Student: The target is small ribosomal subunit protein mS42 from Schizosaccharomyces pombe, and its mostly helical site mixes greasy side chains with charges of both signs. How does an antibody Fv satisfy both?

The target sequence is MSFQQRFARALDVGYKNFLSKDAVRNIFAYDNHLRGLVQKECKIHQTPYRVPSDLMVQSASDPARANLFNYSSQLVNHDFFFSGLISPERPSADADLGAINLKPGIDASFGSFGELKSQMVDVGNSVFGDGWLWLVYSPEKSLFSLLCTYNASNAFLWGTGFPKFRTNAIVPLLCVNLWQYAYLDDYGLNGKKMYITKWWDMINWTVVNNRFQATRIESL

The starting binder is VH: QIQLVQSGSELKKPGASVKVSCKASGYTFTHYYMHWVRQAPGQGLEWIGNIDHNTGNPTYAEDFKGRFVFSLDTSVSTAYLQISSLKAEDTAVYFCARDWRVSHGAFDIWGQGTTVTVSS VL: DIQMTQSPSFLSASVGDRVTITCRASQSISQYLAWYQQKPGQPPKLLIYAASSLQSGVPDRFSGSGSGTDYTLTISSLQAEDVAVYYCQQSYRTPDTFGGGTKVEIK

This is the structural model for those sequences.
């Protein structure tokens, strides 16, 4: 199922109280444009075309293919962001069930869900420029924390681009898109704080918990 | 339907103990936190604490640590509040309440309340 | 602990009046604010969660707003059945705390 097919309802009606259908359509149009740029970069560098996550990994350590990394990483980030939202098809009471399982760890790391919200809003609003804000988990420290990445950088390969010593040091669980194109249409240039505040209410904590539980399985 | 049914009113003397029950029905008991709230006669609402129905781990407000003990029996979907060494100022209506949105902390279902009266 | 200051403590209004109740937190609570209605001899009933979200089954004459430290419950057209005590509650940080209540009566 294509990226657009997986989010057909959001493209049709938007995300109530968060992003209008026109804003969603504009972000997806940009996503489609980036897919064209990935194909172009693959041709330029004689790299066989593959799914964005594979291209992101292949190009991460190669300065000559920095454009391929940036475009493919942004596509991966878009997927992670939208997949973490409460679906307009099934706006569900079940979205909060994962929060119950996460609560002890969130409380230990931040004090409360409310404190986490406050920190995400404050940190996200303090980012000057374009980037992403992530909730990540460190298995080594058994703690959740926030991570800010700039431009098309991501938390999946954090520290892996050059250092070979970072292996599974952090696991991304949730992100919010802080590029201006994500919030400009509905919130304006001065509405970034309100955008992050409204995004908070759209988090599918069951998806976040599923991502968390997958990191605790070592059968891979 | 979704409901919390509490045990009946209690009249106690100072120094006695009381155990209030709160039986849940109509939902999966282990999916939600249970809170305890009291209301002294003519007074407002006061949060006592909560219990994680999945792990049994309680959290108490500072003024209620010691004499107030939460417990649960998941086999019968029942939460308990036990108060030992009762004092006259423990006279109140005690409510259990379900936290349906743990990420936002709102109590959507409340028990009917249990009146505990402590007098000599 | 976060103190919740609710005002007014008491108000009297006519049927059809717009009623406004305010709640101020001693620190920012990031919309972790709920409103409850309590009638005599009954448990509290949830009206508003997350500062502005209307609970299912609650009439749309009730609305909530606010951010930071300042929050408001509004009844757009007071009805006879709205006679009650109203409480705000923060869940931003343990311990949860309630406002002192606002008793609403009909003139």
């Amino acid at each position: 199922m294509s990226f657009q097919q997986r989010f057909a309802r959001a493209l049709d009606v938007g995300y109530k109280n968060f992003l209008s259908k026109d804003a969603v359509r504009n972000i997806f149009a940009y996503d489609n444009h980036l897919r064209g740029l990935v194909q172009k970069e693959c041709k330029i560098h004689q790299t066989p075309y593959r799914v964005p996550s594979d291209l992101m990994v292949q190009s991460a350590s190669d300065p000559a293919r920095a454009n391929l990394f940036n475009y493919s990483s942004q596509l991966v980030n878009h997927d992670f962001f939208f997949s973490g939202l409460i679906s307009p098809e099934r706006p569900s009471a079940d979205a909060d069930l994962g929060a119950i399982n996460l609560k002890p760890g969130i409380d230990a790391s931040f004090g409360s869900f409310g404190e986490l919200k406050s920190q995400m809003v404050d940190v996200g609003n303090s980012v000057f420029g374009d980037g992403w804000l992530w909730l990540v988990y460190s298995p080594e420290k058994s703690l959740f924390s926030l991570l800010c990445t700039y431009n098309a950088s991501n938390a999946f390969l954090w520290g892996t681009g050059f250092p070979k010593f970072r292996t599974n040091a952090i696991v991304p669980l949730l992100c919010v898109n802080l590029w201006q194109y994500a919030y400009l249409d509905d919130y304006g240039l001065n509405g970034k704080k309100m955008y992050i505040t409204k995004w908070w209410d759209m988090i599918n904590w069951t998806v976040v918990n599923n991502r968390f539980q997958a990191t605790r399985i070592e059968s891979l | 339907q979704i409901q919390l049914v509490q045990s009946g009113s209690e009249l106690k003397k100072p120094g006695a103990s009381v155990k209030v029950s709160c039986k849940a029905s109509g939902y999966t008991f282990t999916h939600y936190y249970m809170h305890w709230v009291r209301q002294a006669p003519g007074q407002g609402l006061e949060w006592i604490g909560n219990i994680d129905h999945n792990t049994g781990n309680p959290t108490y407000a500072e003024d209620f640590k010691g004499r107030f003990v939460f417990s649960l029996d998941t086999s019968v979907s029942t939460a308990y509040l036990q108060i030992s060494s009762l004092k006259a100022e423990d006279t109140a209506v005690y409510f259990c309440a379900r936290d349906w949105r743990v990420s936002h902390g709102a109590f959507d279902i409340w028990g009917q309340g249990t009146t505990v009266t402590v007098s000599s | 602990d976060i103190q919740m200051t609710q005002s007014p403590s008491f108000l009297s209004a006519s049927v059809g009046d717009r009623v406004t109740i305010t709640c101020r937190a001693s620190q920012s609570i990031s919309q972790y604010l709920a409103w409850y209605q309590q009638k005599p001899g009954q448990p509290p009933k949830l009206l508003i969660y997350a500062a502005s979200s209307l609970q299912s089954g609650v009439p749309d004459r009730f609305s909530g707003s606010g951010s930071g430290t300042d929050y408001t419950l509004t009844i757009s057209s007071l009805q006879a059945e709205d006679v009650a005590v109203y409480y705000c509650q923060q869940s931003y940080r343990t311990p949860d705390t309630f406002g002192g209540g606002t008793k609403v009566e009909i003139k």

Tutor: Variants offer clues, though every structure and outcome here is computed rather than measured. Numbering runs sequentially along each chain. H: and L: mark the binder's heavy and light chains, and unprefixed residues are the target's. The best design so far is the reference.

Student: With methionine in place of H:Trp100 and histidine in place of L:Arg93, would a design beat the start?

Tutor: Probably not; it is predicted to fall far short. H:Trp100 only grazes Asp96, whereas L:Arg93 forms a salt bridge with Glu115. The variant has no reliable pose. Losing the charge is a plausible cause, but neither mutation is isolated.

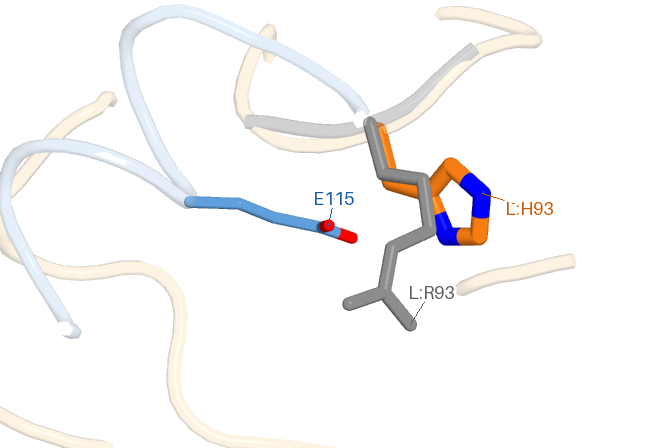
Histidine in place of L:Arg93 beside Glu115, with the old side chain gray, the new one orange and target residues blue. Here and below, any dashes link polar atoms that lie close in one sampled model; the text counts only contacts that most of the models share.

Student: Does tyrosine in place of L:Arg93, alone, tighten or loosen binding?

Tutor: Predicted binding is far looser, with no trustworthy pose. Neutral tyrosine cannot form the salt bridge, suggesting that Glu115 needs a positive partner in CDR-L3.

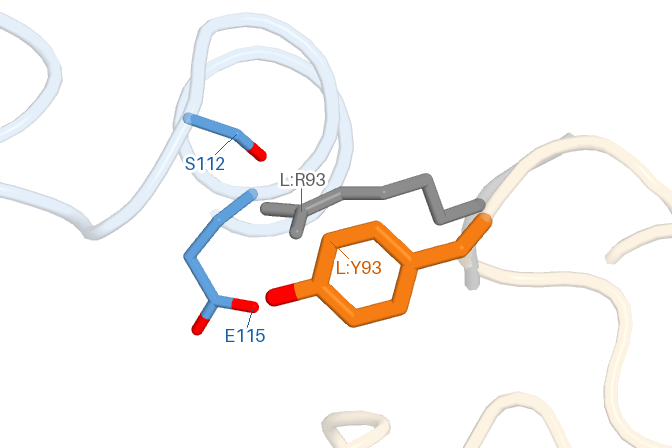
Tyrosine in place of L:Arg93, overlaid on the old binder, with Ser112 and Glu115.

Student: Do tyrosine in place of H:Trp100 and histidine in place of L:Arg93 make a better binder?

Tutor: No, a far worse one in the prediction, and its placement is uncertain. Keeping a ring at H:100 apparently cannot compensate for trading arginine for a mostly uncharged histidine.

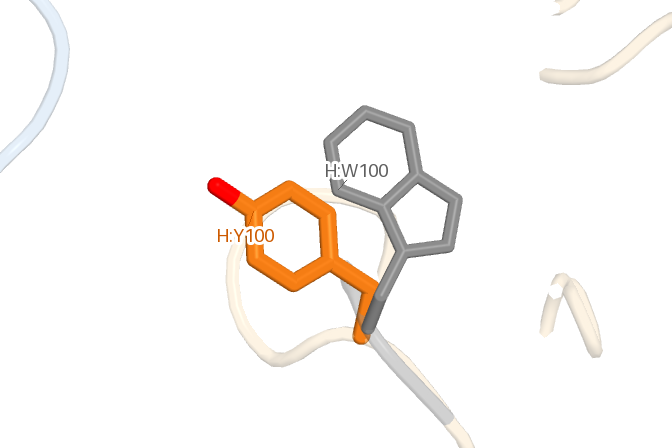
Tyrosine in place of H:Trp100, overlaid on the old binder.

Student: Which way do glutamine in place of H:Arg101 and histidine in place of L:Arg93 push binding?

Tutor: Sharply downward, as computed, again without a dependable pose. H:Arg101 only brushes Asp96 in the reference. Every design lacking L:Arg93 fares badly, so the glutamine's own effect is unclear.

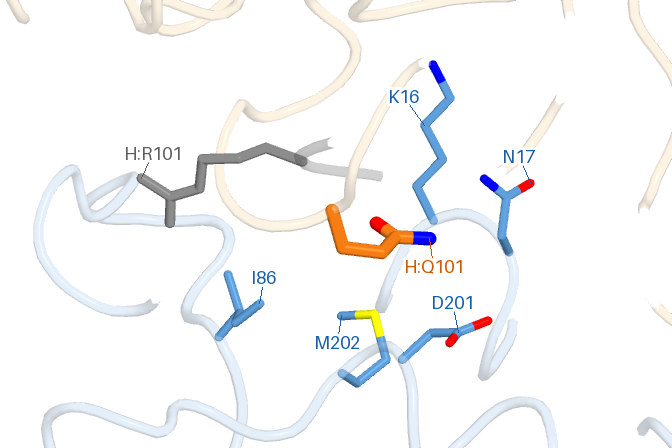
Glutamine in place of H:Arg101, overlaid on the old binder, with Lys16, Asn17, Ile86, Asp201 and Met202.

Student: Are glutamine in place of H:Asn50 and threonine in place of H:His53 an improvement or a liability?

Tutor: They improve predicted binding, and both enter the reference. Neither old CDR-H2 residue holds a steady contact; now H:Gln50 grazes Lys103 and H:Thr53 grazes Ile100. Such light contacts hardly explain the gain.

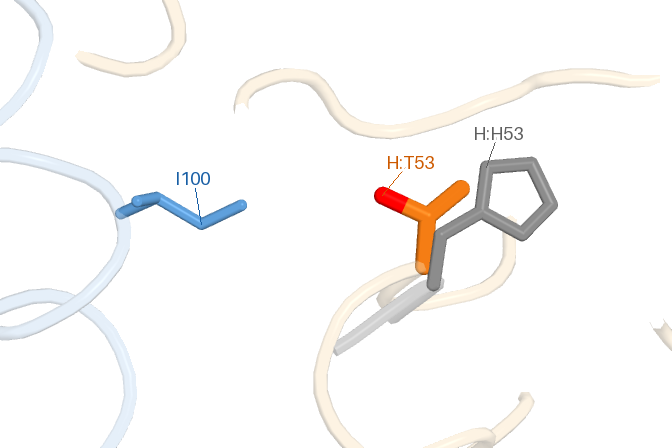
Threonine in place of H:His53, with Ile100.

Student: Would one anticipate weaker binding with lysine in place of H:Gln50?

Tutor: Yes, far weaker binding is predicted, and no convincing pose emerges. The glutamine lies beside Lys103, so a lysine there probably meets charge repulsion.

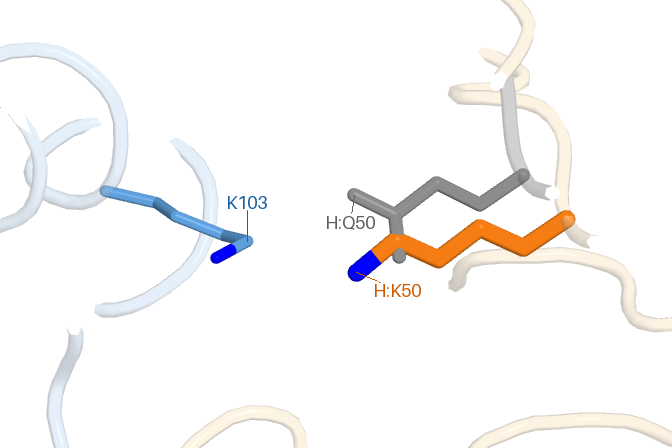
Lysine in place of H:Gln50, with Lys103.

Student: Would a design with asparagine in place of H:Gln50 and lysine in place of H:Arg101 beat the reference?

Tutor: Probably not; it is modelled as far weaker, with no settled pose. In this reference H:Arg101 rests against Asp96 and forms a salt bridge with it. Lysine keeps the charge but may miss the geometry, while the shorter asparagine may not reach Lys103.

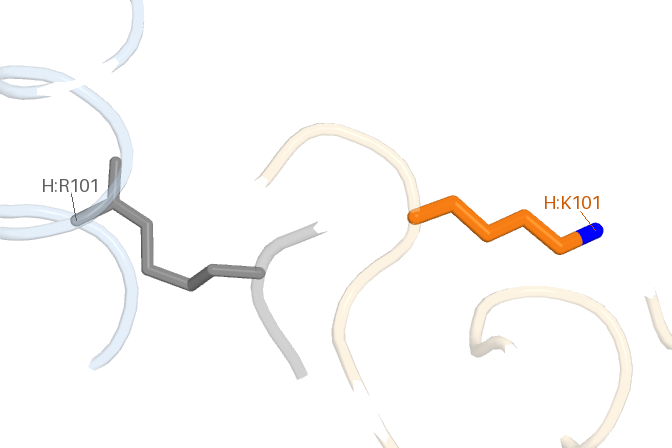
Lysine in place of H:Arg101, overlaid on the old binder.

Student: Is binding tighter or looser with tryptophan in place of H:Tyr33, leucine in place of H:Asp52 and isoleucine in place of H:Val102?

Tutor: Neither; it is predicted to be about the same, so the reference stays. Tryptophan covers Ile100 and Lys103 as tyrosine does, leucine trades a faint touch on Ile100 for one on Pro104, and isoleucine adds packing against Lys103. Elsewhere H:His31 leaves Leu97, so gains and losses may cancel.

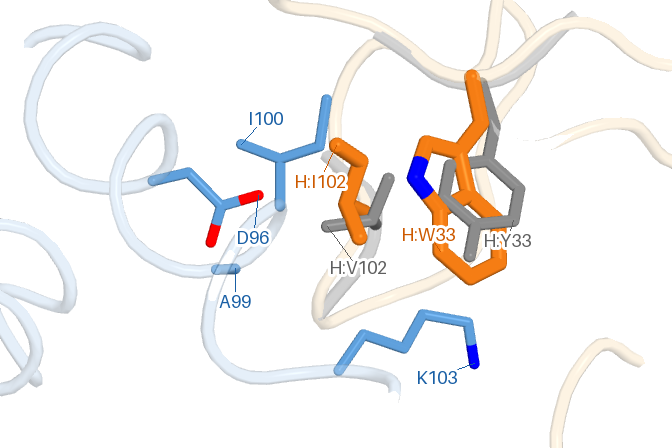
Isoleucine in place of H:Val102 and tryptophan in place of H:Tyr33, with Asp96, Ala99, Ile100 and Lys103.

Student: Do asparagine in place of H:Gln50 and histidine in place of L:Tyr32 make a better binder?

Tutor: No, a far worse one by prediction, with no credible pose. L:Tyr32 lies against Phe113, Gly114 and Lys117 and hydrogen-bonds to Trp200. The smaller histidine probably cannot do all that, though shortening H:Gln50 may also cost.

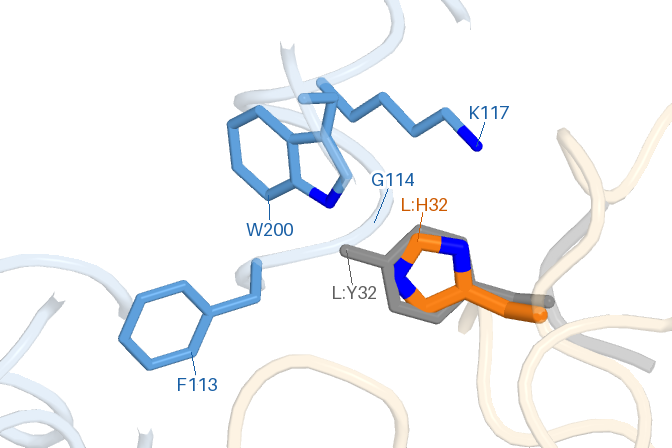
Histidine in place of L:Tyr32, with Phe113, Gly114, Lys117 and Trp200.

Student: Where does binding go with tryptophan in place of H:Tyr33, histidine in place of H:Asp52 and isoleucine in place of H:His104?

Tutor: Steeply downward, in the model. Tryptophan keeps the packing on Ile100 and Lys103, which the new histidine merely skims. Isoleucine meets Asp201 but loses the hydrogen bond, plausibly leaving that charge unsatisfied. The light chain also loses contacts with Ser112, Phe113 and Lys117.

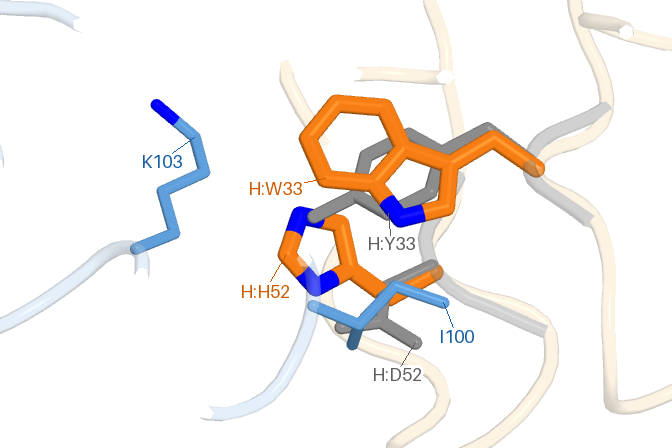
Tryptophan in place of H:Tyr33 and histidine in place of H:Asp52, overlaid on the old binder, with Ile100 and Lys103.

Student: Do asparagine in place of H:His31, asparagine in place of H:Asp52 and glutamate in place of L:Gln31 help or hinder?

Tutor: They improve computed binding, and all are carried forward. H:Asn31 still rests on Leu97, H:Asn52 packs against Ile100 where aspartate only brushes it, and L:Glu31 turns a hydrogen bond with Lys117 into a salt bridge. Removing a charge beside a greasy residue and adding one opposite a lysine could both help.

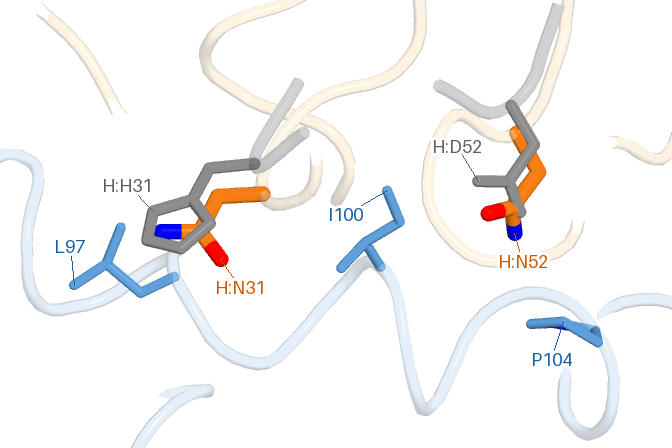
Asparagines in place of H:His31 and H:Asp52, with Leu97, Ile100 and Pro104.

Student: Would one anticipate weaker binding with aspartate in place of H:Val102 and tyrosine in place of H:Ser103?

Tutor: Yes, weaker binding is expected. Both old CDR-H3 residues make backbone hydrogen bonds to Asp96, and the serine's hydroxyl bonds to it too. The replacements keep the packing but lose these bonds, and H:His104 lets go of Asp201. New bonds, including the aspartate's to the Ile100 backbone, apparently do not compensate.

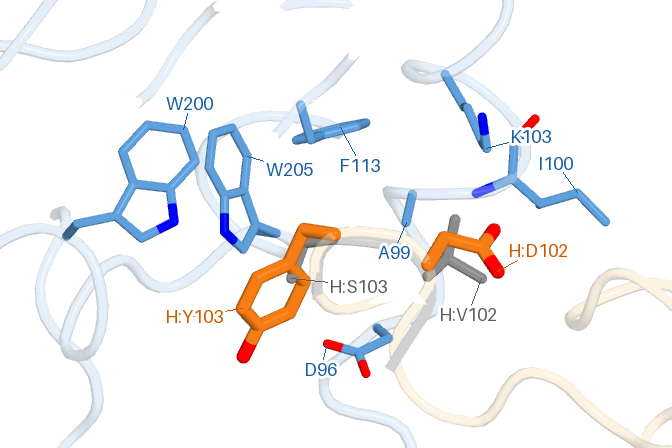
Tyrosine in place of H:Ser103 and aspartate in place of H:Val102, with residues including Asp96, Ile100, Phe113 and Trp205.

Student: Would isoleucine in place of H:Val102, tyrosine in place of H:His104 and tyrosine in place of L:Asp96 beat the reference?

Tutor: Most likely, by a slight predicted margin, and this becomes the reference. H:Ile102 keeps the backbone bond to Asp96 and adds packing against Ile100. H:Tyr104 preserves the bond to Asp201 while leaning on Trp200. L:Tyr96 just reaches Lys103, where aspartate has no steady contact. Extra packing with those bonds intact may explain the edge.

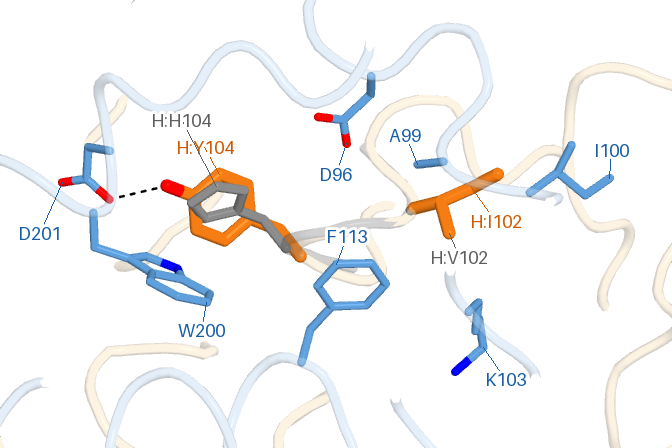
Isoleucine in place of H:Val102 and tyrosine in place of H:His104, with residues including Asp96, Ile100, Trp200 and Asp201.

Student: Is binding tighter or looser with tryptophan in place of H:Tyr33, leucine in place of H:Arg101 and aspartate in place of L:Glu31?

Tutor: Slightly looser, as modelled. Tryptophan adds contact with Pro104 and aspartate keeps the salt bridge to Lys117, but leucine touches Asp96 without pairing with its charge. H:Asn52 also loses its hold on Ile100, and H:Asn31 on Leu97. Any of these losses could contribute.

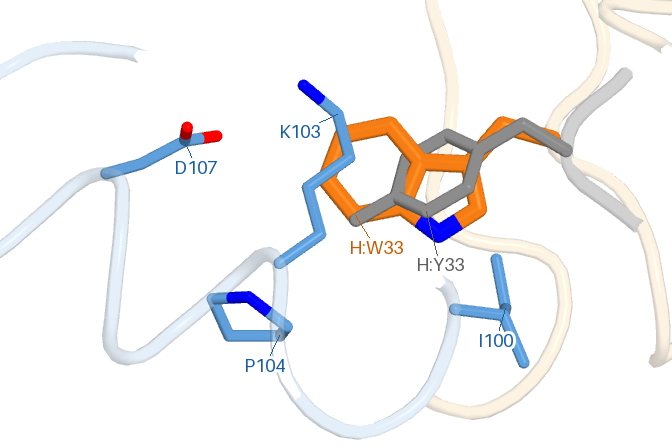
Tryptophan in place of H:Tyr33, with Ile100, Lys103, Pro104 and Asp107.

Student: Which design ranks highest overall?

Tutor: The one carrying H:Asn31, H:Gln50, H:Asn52, H:Thr53, H:Ile102, H:Tyr104, L:Glu31 and L:Tyr96. It is predicted to bind far better than the start, with a confidently modelled interface.

Its sequence is VH: QIQLVQSGSELKKPGASVKVSCKASGYTFTNYYMHWVRQAPGQGLEWIGQINTNTGNPTYAEDFKGRFVFSLDTSVSTAYLQISSLKAEDTAVYFCARDWRISYGAFDIWGQGTTVTVSS VL: DIQMTQSPSFLSASVGDRVTITCRASQSISEYLAWYQQKPGQPPKLLIYAASSLQSGVPDRFSGSGSGTDYTLTISSLQAEDVAVYYCQQSYRTPYTFGGGTKVEIK

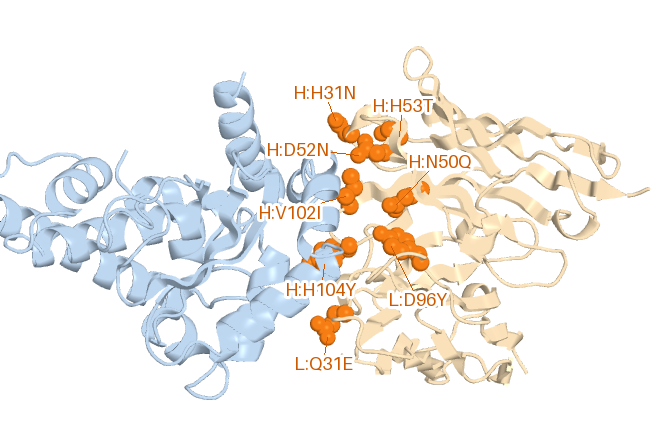
The whole final complex, with the target pale blue, the binder pale orange and side chains that differ from the start as orange spheres.

Student: So what does this target want?

Tutor: The predictions favor matched charges: L:Arg93 opposite Glu115, an acid at L:31 opposite Lys117, and H:Arg101 opposite Asp96. In CDR-H3 they favor a branched hydrophobic residue at H:102, a small serine at H:103 bonding to Asp96, and a ring at H:104 that can hydrogen-bond to Asp201.

Aromatics supply much of the packing, with H:Tyr33 on Ile100 and Lys103, and L:Tyr32 and L:Tyr92 around Gly114. Neutral amides suit H:50 and H:52.

The clearest things to avoid are losing L:Arg93 and putting lysine beside Lys103. Designs with combined mutations also caution against shrinking L:Tyr32 or H:Gln50, and against giving up the hydrogen bonds to Asp96 and Asp201.